User: The target is an HPt domain-containing protein from Novosphingobium lindaniclasticum: MVTEARDPFAAVRARFVDRLIDDRATLAKEDALSNDAAKVTAHRLAGLAGTLGYTEVSLAAKALEALLMDKGSVTPEAGEARDLLLEQIDLLLSQ

The starting nanobody, numbered sequentially, is: DVQLQASGGGSVQAGGSLRLSCVASQNISDGNLMGWYRQVPGSQRERVALIYGDESGYAGSVEGRFTISRDNAKNSIYLQMNNLKPEDSAVYYCRALIGSVYWGQGTQVTVSS

In silico complex, binder last:
């Protein structure tokens, strides 16, 4: 069995995954898209996940961020992007 | 806009030590993922060390010899480099995720045998 001990950045990735639970909770709130918390969280996740090699989470976070920044309001598209990001987070957490 | 100023490079003999510093123009915190990368001409920039919260990680080629640290009060991260080898010769860049990604301008480390 190959362990995470051979991944020199595993501890940093694990710290990110631990905090991801809180980020998921923030994004899942019913009013998340109508306040700045979702935008800030998406921006932070896009950067952190991308740096640490969690590409699917990073891309989903970038898509949500772009919709929240460019349109400035809650839209069906932003809701769909948020739901897709939550799905990618859940897939990551189930691993 | 955040500026990262890397310093502390220089020339040393193999087995020597250097300490790199990277100062950010804005406040940093444990929530900012920061690190050191290095590049030799003609090669891709490679990750050397990361720090995020109280966790750090190192490329296998430097583990046990290099230590990354953060001092939020000084808006700085550091890379202590011990037992340097000629293979460590490169331009070292700091990188910070402070909202967005920022890079320092680099500091040259040259290790002679």
């Amino acid at each position: 069995m190959v362990t995470e001990a051979r991944d020199p950045f595993a501890a940093v990735r694990a710290r990110f995954v631990d905090r991801l639970i809180d980020d998921r909770a923030t994004l899942a709130k019913e009013d998340a898209l109508s306040n700045d918390a979702a935008k800030v969280t998406a921006h932070r996740l896009a950067g952190l996940a991308g740096t640490l090699g969690y590409t699917e989470v990073s891309l989903a976070a970038k898509a949500l961020e772009a919709l929240l920044m460019d349109k400035g309001s809650v839209t069906p598209e932003a809701g769909e992007a948020r739901d897709l990001l939550l799905e990618q987070i859940d897939l990551l957490l189930s691993q | 806009d955040v500026q990262l100023q890397a310093s502390g490079g220089g020339s040393v003999q193999a087995g020597g030590s250097l300490r790199l510093s990277c100062v950010a123009s804005q406040n940093i915190s444990d929530g900012n993922l920061m690190g050191w990368y290095r590049q030799v001409p003609g090669s891709q920039r490679e990750r050397v060390a990361l720090i995020y919260g109280d966790e750090s990680g190192y490329a296998g080629s430097v583990e046990g010899r290099f230590t990354i640290s953060r001092d939020n009060a000084k808006n700085s991260i550091y890379l202590q480099m011990n037992n340097l080898k000629p293979e460590d010769s490169a331009v070292y860049y700091c990188r910070a995720l402070i909202g967005s990604v920022y890079w320092g301008q680099g500091t040259q480390v040259t290790v002679s045998s």

All structures and binding changes here are computed predictions, unconfirmed by measurement.

I'm planning to introduce G57N. What happens to binding?

Model: Predicted binding decreases. G57 in CDR2 lies beside the target's P8, F9 and V12, and asparagine leaves no reliable bound arrangement. There may be little room for a side chain. The starting design remains the template, our best so far.

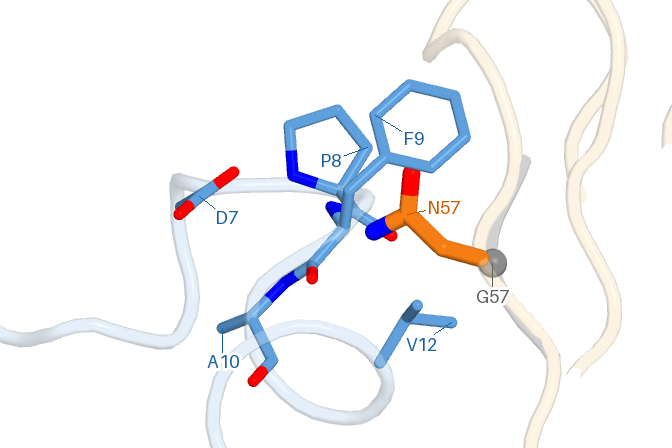
G57N overlaid on the template's pose near P8, F9 and V12, with the old side chain gray, the new orange and target residues blue. Here and below, any dashes link polar atoms that lie close in one sampled model; the discussion ignores those that don't recur across predictions.

User: Would the S100D variant bind less well than the template?

Model: No, it is predicted to bind better. Serine at this CDR3 position only grazes the target's H43, whereas aspartate, a good acceptor, hydrogen-bonds to it. D100 joins the template.

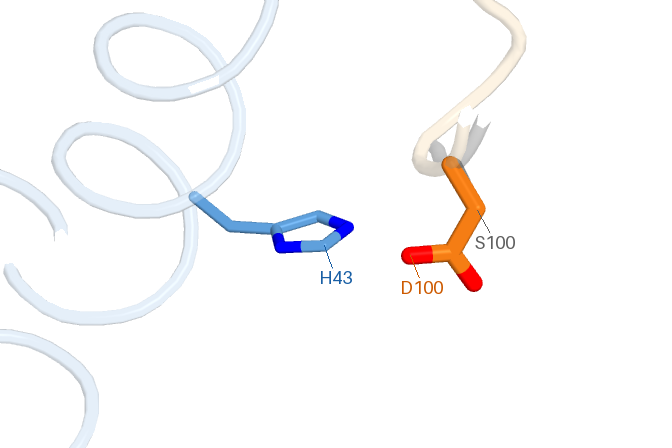
S100D beside the target's H43.

User: Is it true that L33G+D54G+G57L+G99S would leave binding unaffected?

Model: No, predicted binding drops sharply. In the template, L33 packs against the target's L48, T51 and L52, D54 pairs with its R15, and G99's backbone hydrogen-bonds to its H43. The variant has no dependable pose, and no edit can be singled out.

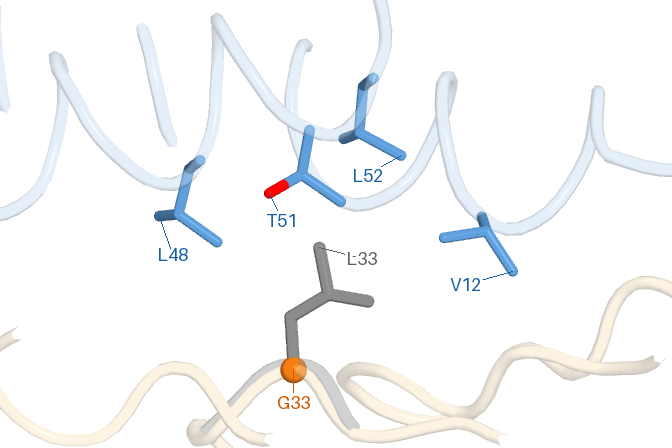
L33G overlaid on the template's pose near L48, T51 and L52.

User: Does S56T+G57S+G99R+D100S make this binder stickier?

Model: No, far less sticky in the prediction, with no convincing complex. It removes the aspartate that bonds to the target's H43 and replaces glycines near H43 and V12. Crowding may contribute, but the effects are inseparable.

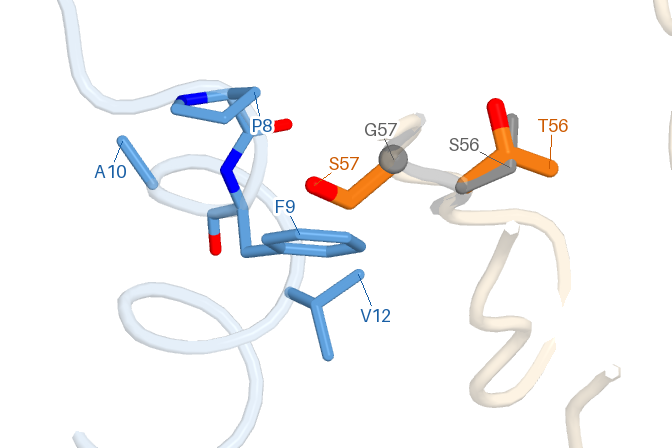
G57S and S56T overlaid on the template's pose near P8, F9 and V12.

User: What is the net effect of L50V+Y52K+G57A+D100S?

Model: A large predicted loss, again without a trustworthy pose. The template's L50 rests on the target's F9 and V12, and its Y52 on V12, R15, F16 and L48. Lysine plausibly suits that greasy, arginine-flanked patch poorly, though the other edits may also matter.

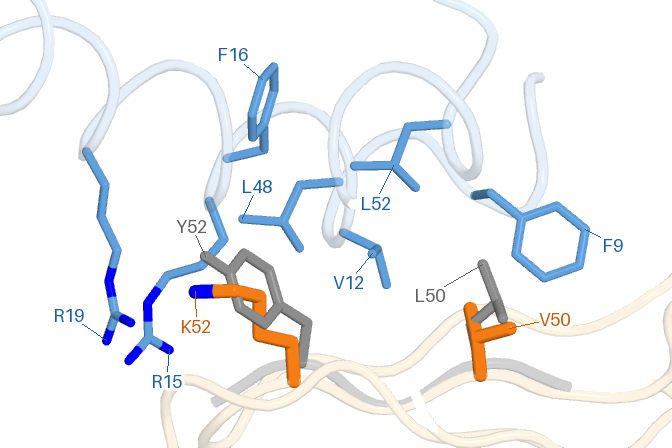
Y52K and L50V overlaid on the template's pose near F9, V12, R15 and F16.

User: Tell me what G53D does to affinity.

Model: It raises predicted affinity. Glycine hardly reaches the target's R15, while aspartate packs against it and forms a salt bridge. The binder's E55 gains a bridge to R15 too, so the benefit probably comes from complementing that positive charge. D53 enters the template.

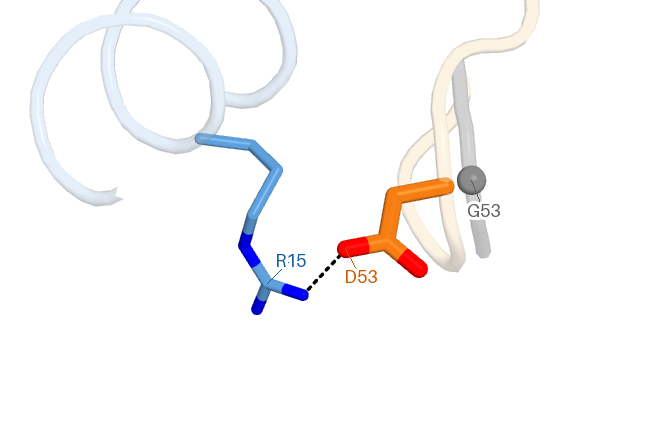
G53D beside the target's R15.

User: I'm planning to introduce S56M. What happens to binding?

Model: Predicted binding stays put. S56 in CDR2 skims the target's A11 and V12, and methionine skims only V12. The longer side chain finds no real packing, so the template keeps serine.

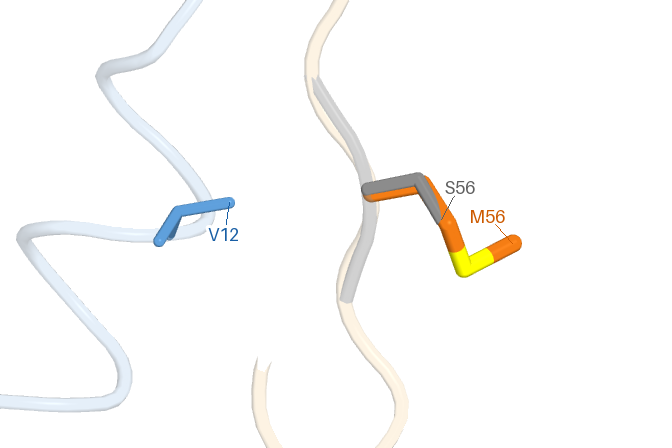
S56M beside the target's V12.

User: Would the E55W variant bind less well than the template?

Model: Yes, much less well, by prediction. E55 packs against the target's A11, V12 and R15 and salt-bridges to R15. Tryptophan keeps only the A11 and R15 packing, and the binder's D54 loses its bridge as well. The bulky double ring may unsettle the loop, and E55 stays.

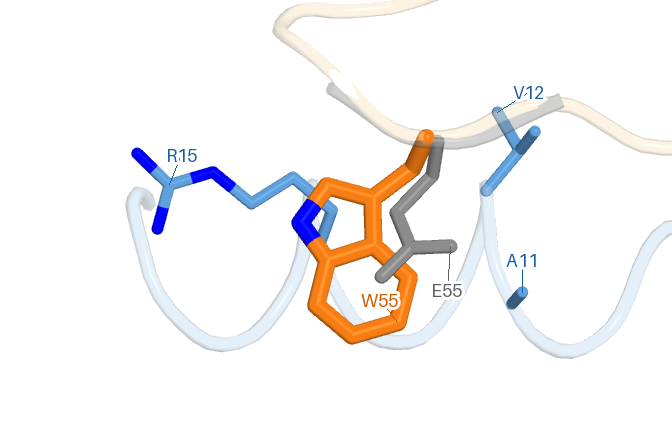
E55W beside the target's A11, V12 and R15.

User: Is it true that G57L would leave binding unaffected?

Model: No, predicted binding falls steeply, and no reliable pose emerges. Both polar asparagine and hydrophobic leucine now fare badly alone, suggesting that glycine's tiny size or backbone freedom matters beside the target's P8, F9 and V12.

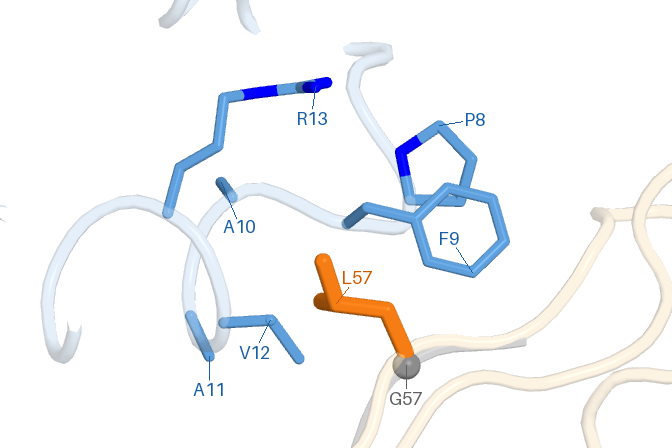
G57L overlaid on the template's pose near P8, F9 and V12.

User: Does D100I make this binder stickier?

Model: No, it is predicted to be less sticky. Isoleucine cannot replace aspartate's hydrogen bond to the target's H43 and merely brushes it, as serine did. That supports keeping D100.

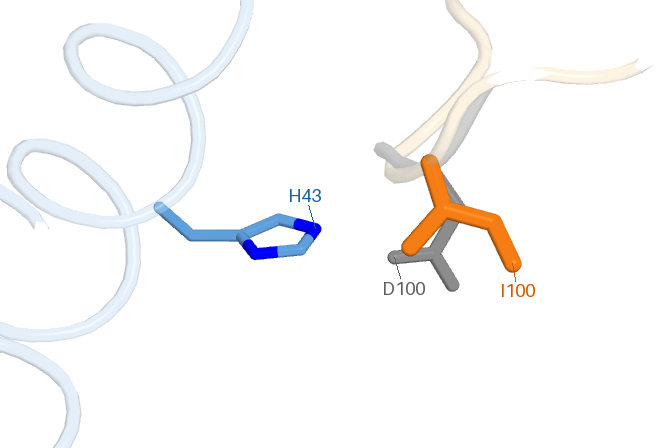
D100I beside the target's H43.

User: What is the net effect of E55Q?

Model: No net effect is predicted. Glutamine gives up the salt bridge to the target's R15 but preserves the packing against A11, V12 and R15. Fit seems to matter more than charge here, perhaps because the binder's D53 and D54 already engage R15. The template is unchanged.

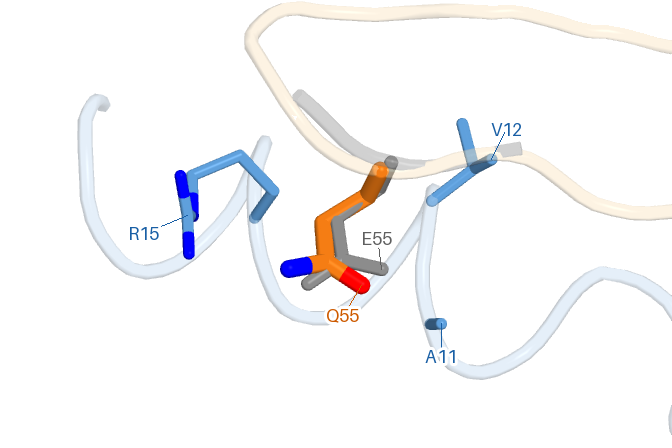
E55Q beside the target's A11, V12 and R15.

User: Tell me what L50N does to affinity.

Model: It greatly lowers predicted affinity. Leucine covers the target's nonpolar F9 and V12, while the asparagine variant has no credible pose. Burying a polar amide against those side chains is probably costly.

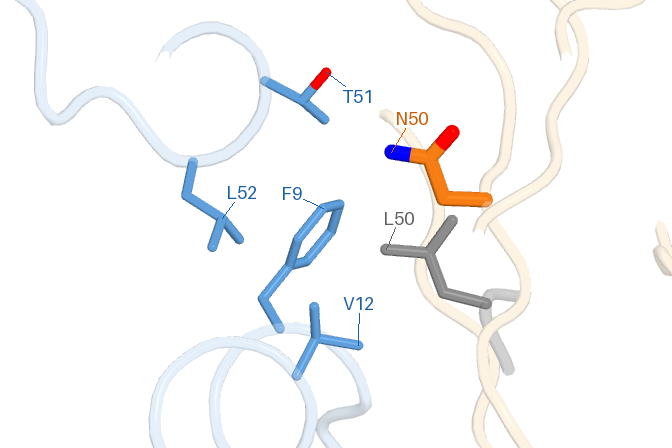
L50N overlaid on the template's pose near F9 and V12.

User: I'm planning to introduce L33Y. What happens to binding?

Model: Predicted binding decreases sharply. L33 in CDR1 nestles against the target's L48, T51 and L52, and tyrosine leaves the complex uncertain. Its rigid ring and hydroxyl may not fit a space that suits leucine.

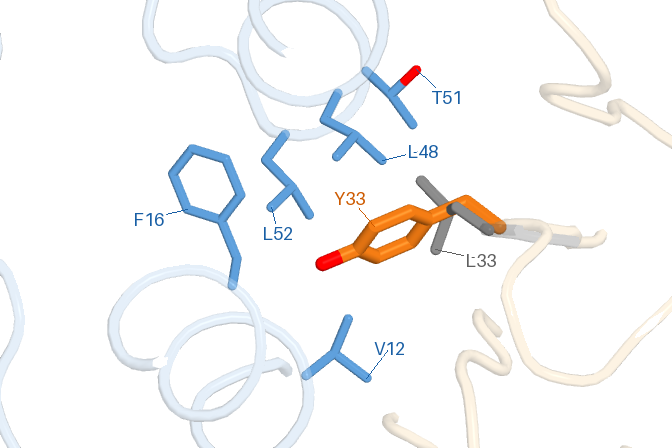
L33Y overlaid on the template's pose near L48, T51 and L52.

User: Would the S56Y variant bind less well than the template?

Model: No, about as well in the prediction. Like serine, tyrosine only grazes the target's A11 and V12. Together with methionine, this suggests a tolerant position at the rim. S56 stays.

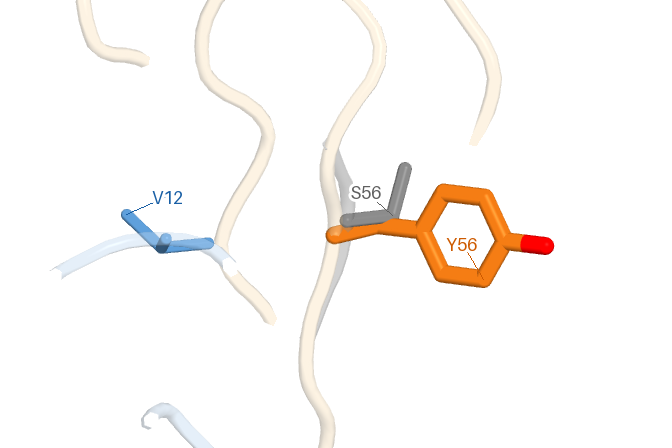
S56Y beside the target's V12.

User: Is it true that L50I would leave binding unaffected?

Model: Yes, predicted binding is essentially unaffected. Isoleucine packs against the target's F9 and V12 just as leucine does. The contrast with asparagine suggests that hydrophobicity matters more than exact branching. The template retains L50.

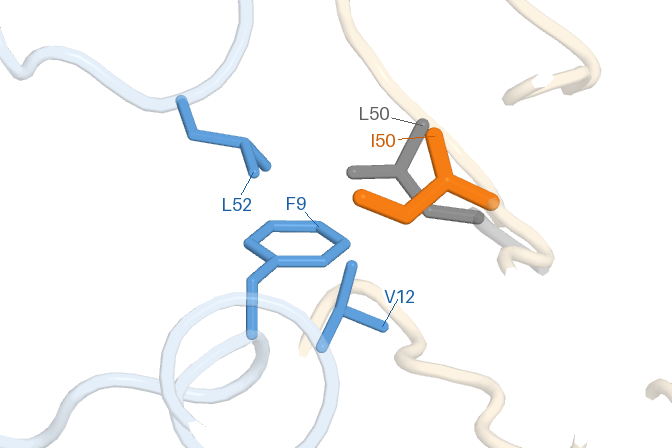
L50I beside the target's F9 and V12.

User: Does A59M make this binder stickier?

Model: Yes, it is predicted to be stickier. Alanine and methionine both make only glancing contact with the target's F9, so the contacts don't explain the gain. M59 goes into the template.

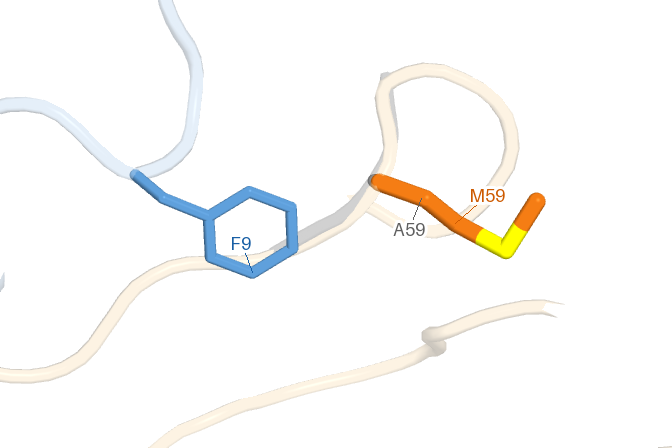
A59M beside the target's F9.

User: What is the net effect of S29T+D54G+E55Y+Y58I?

Model: A predicted net gain, making this the new template. G54 gives up the salt bridge to the target's R15, and Y55 loses its bridge too but keeps the A11, V12 and R15 packing. Position 29 still makes no lasting contact, and position 58 still skims P8 and F9.

Elsewhere, the binder's Y52 gains packing on the target's V12 while losing it on R19, and the binder's R95 gains packing on T51. Slight reseating may help, but no single edit can take the credit.

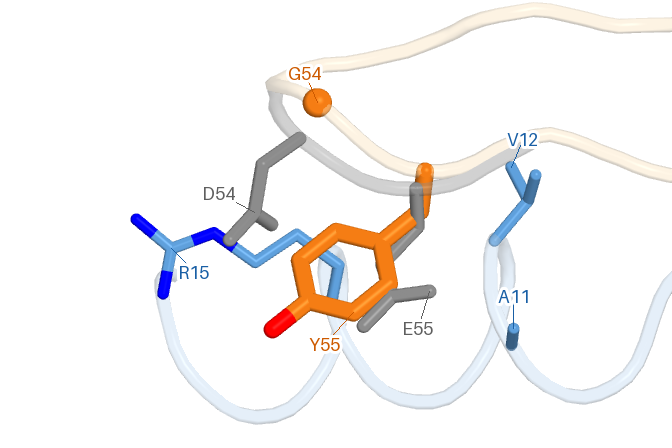
E55Y and D54G beside the target's A11, V12 and R15.

User: Which design is best overall?

Model: The one carrying S29T+G53D+D54G+E55Y+Y58I+A59M+S100D, which has a confidently modelled interface and is predicted to bind far better than the start: DVQLQASGGGSVQAGGSLRLSCVASQNITDGNLMGWYRQVPGSQRERVALIYDGYSGIMGSVEGRFTISRDNAKNSIYLQMNNLKPEDSAVYYCRALIGDVYWGQGTQVTVSS

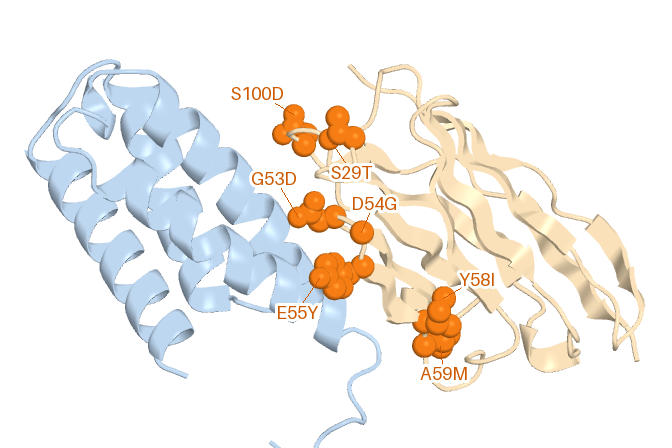
The final complex, with the target pale blue, the binder pale orange and side chains differing from the start as orange spheres.

User: What does this target want from a binder?

Model: The predictions favor a snug hydrophobic center: leucine at binder position 33 against the target's L48, T51 and L52, and leucine or isoleucine at 50 against F9 and V12. The binder's Y52 spans V12, R15, F16 and L48, though it is never edited alone. Also retained, without individual tests, are its R47 and R95, which hydrogen-bond to T51, L97 against G47 and L48, and G99, whose backbone bonds to H43.

Around that center, they favor aspartate at 53, bridging to the target's R15 and R19 in the final design, and aspartate at 100 for H43. Position 55 seems to need packing across A11, V12 and R15, which glutamate, glutamine and, alongside other edits, tyrosine provide. Methionine is favored at 59 for unclear reasons, and 56 is tolerant.

They argue against replacing G57, and against tyrosine at 33, asparagine at 50, tryptophan at 55 or losing the hydrogen bond at 100.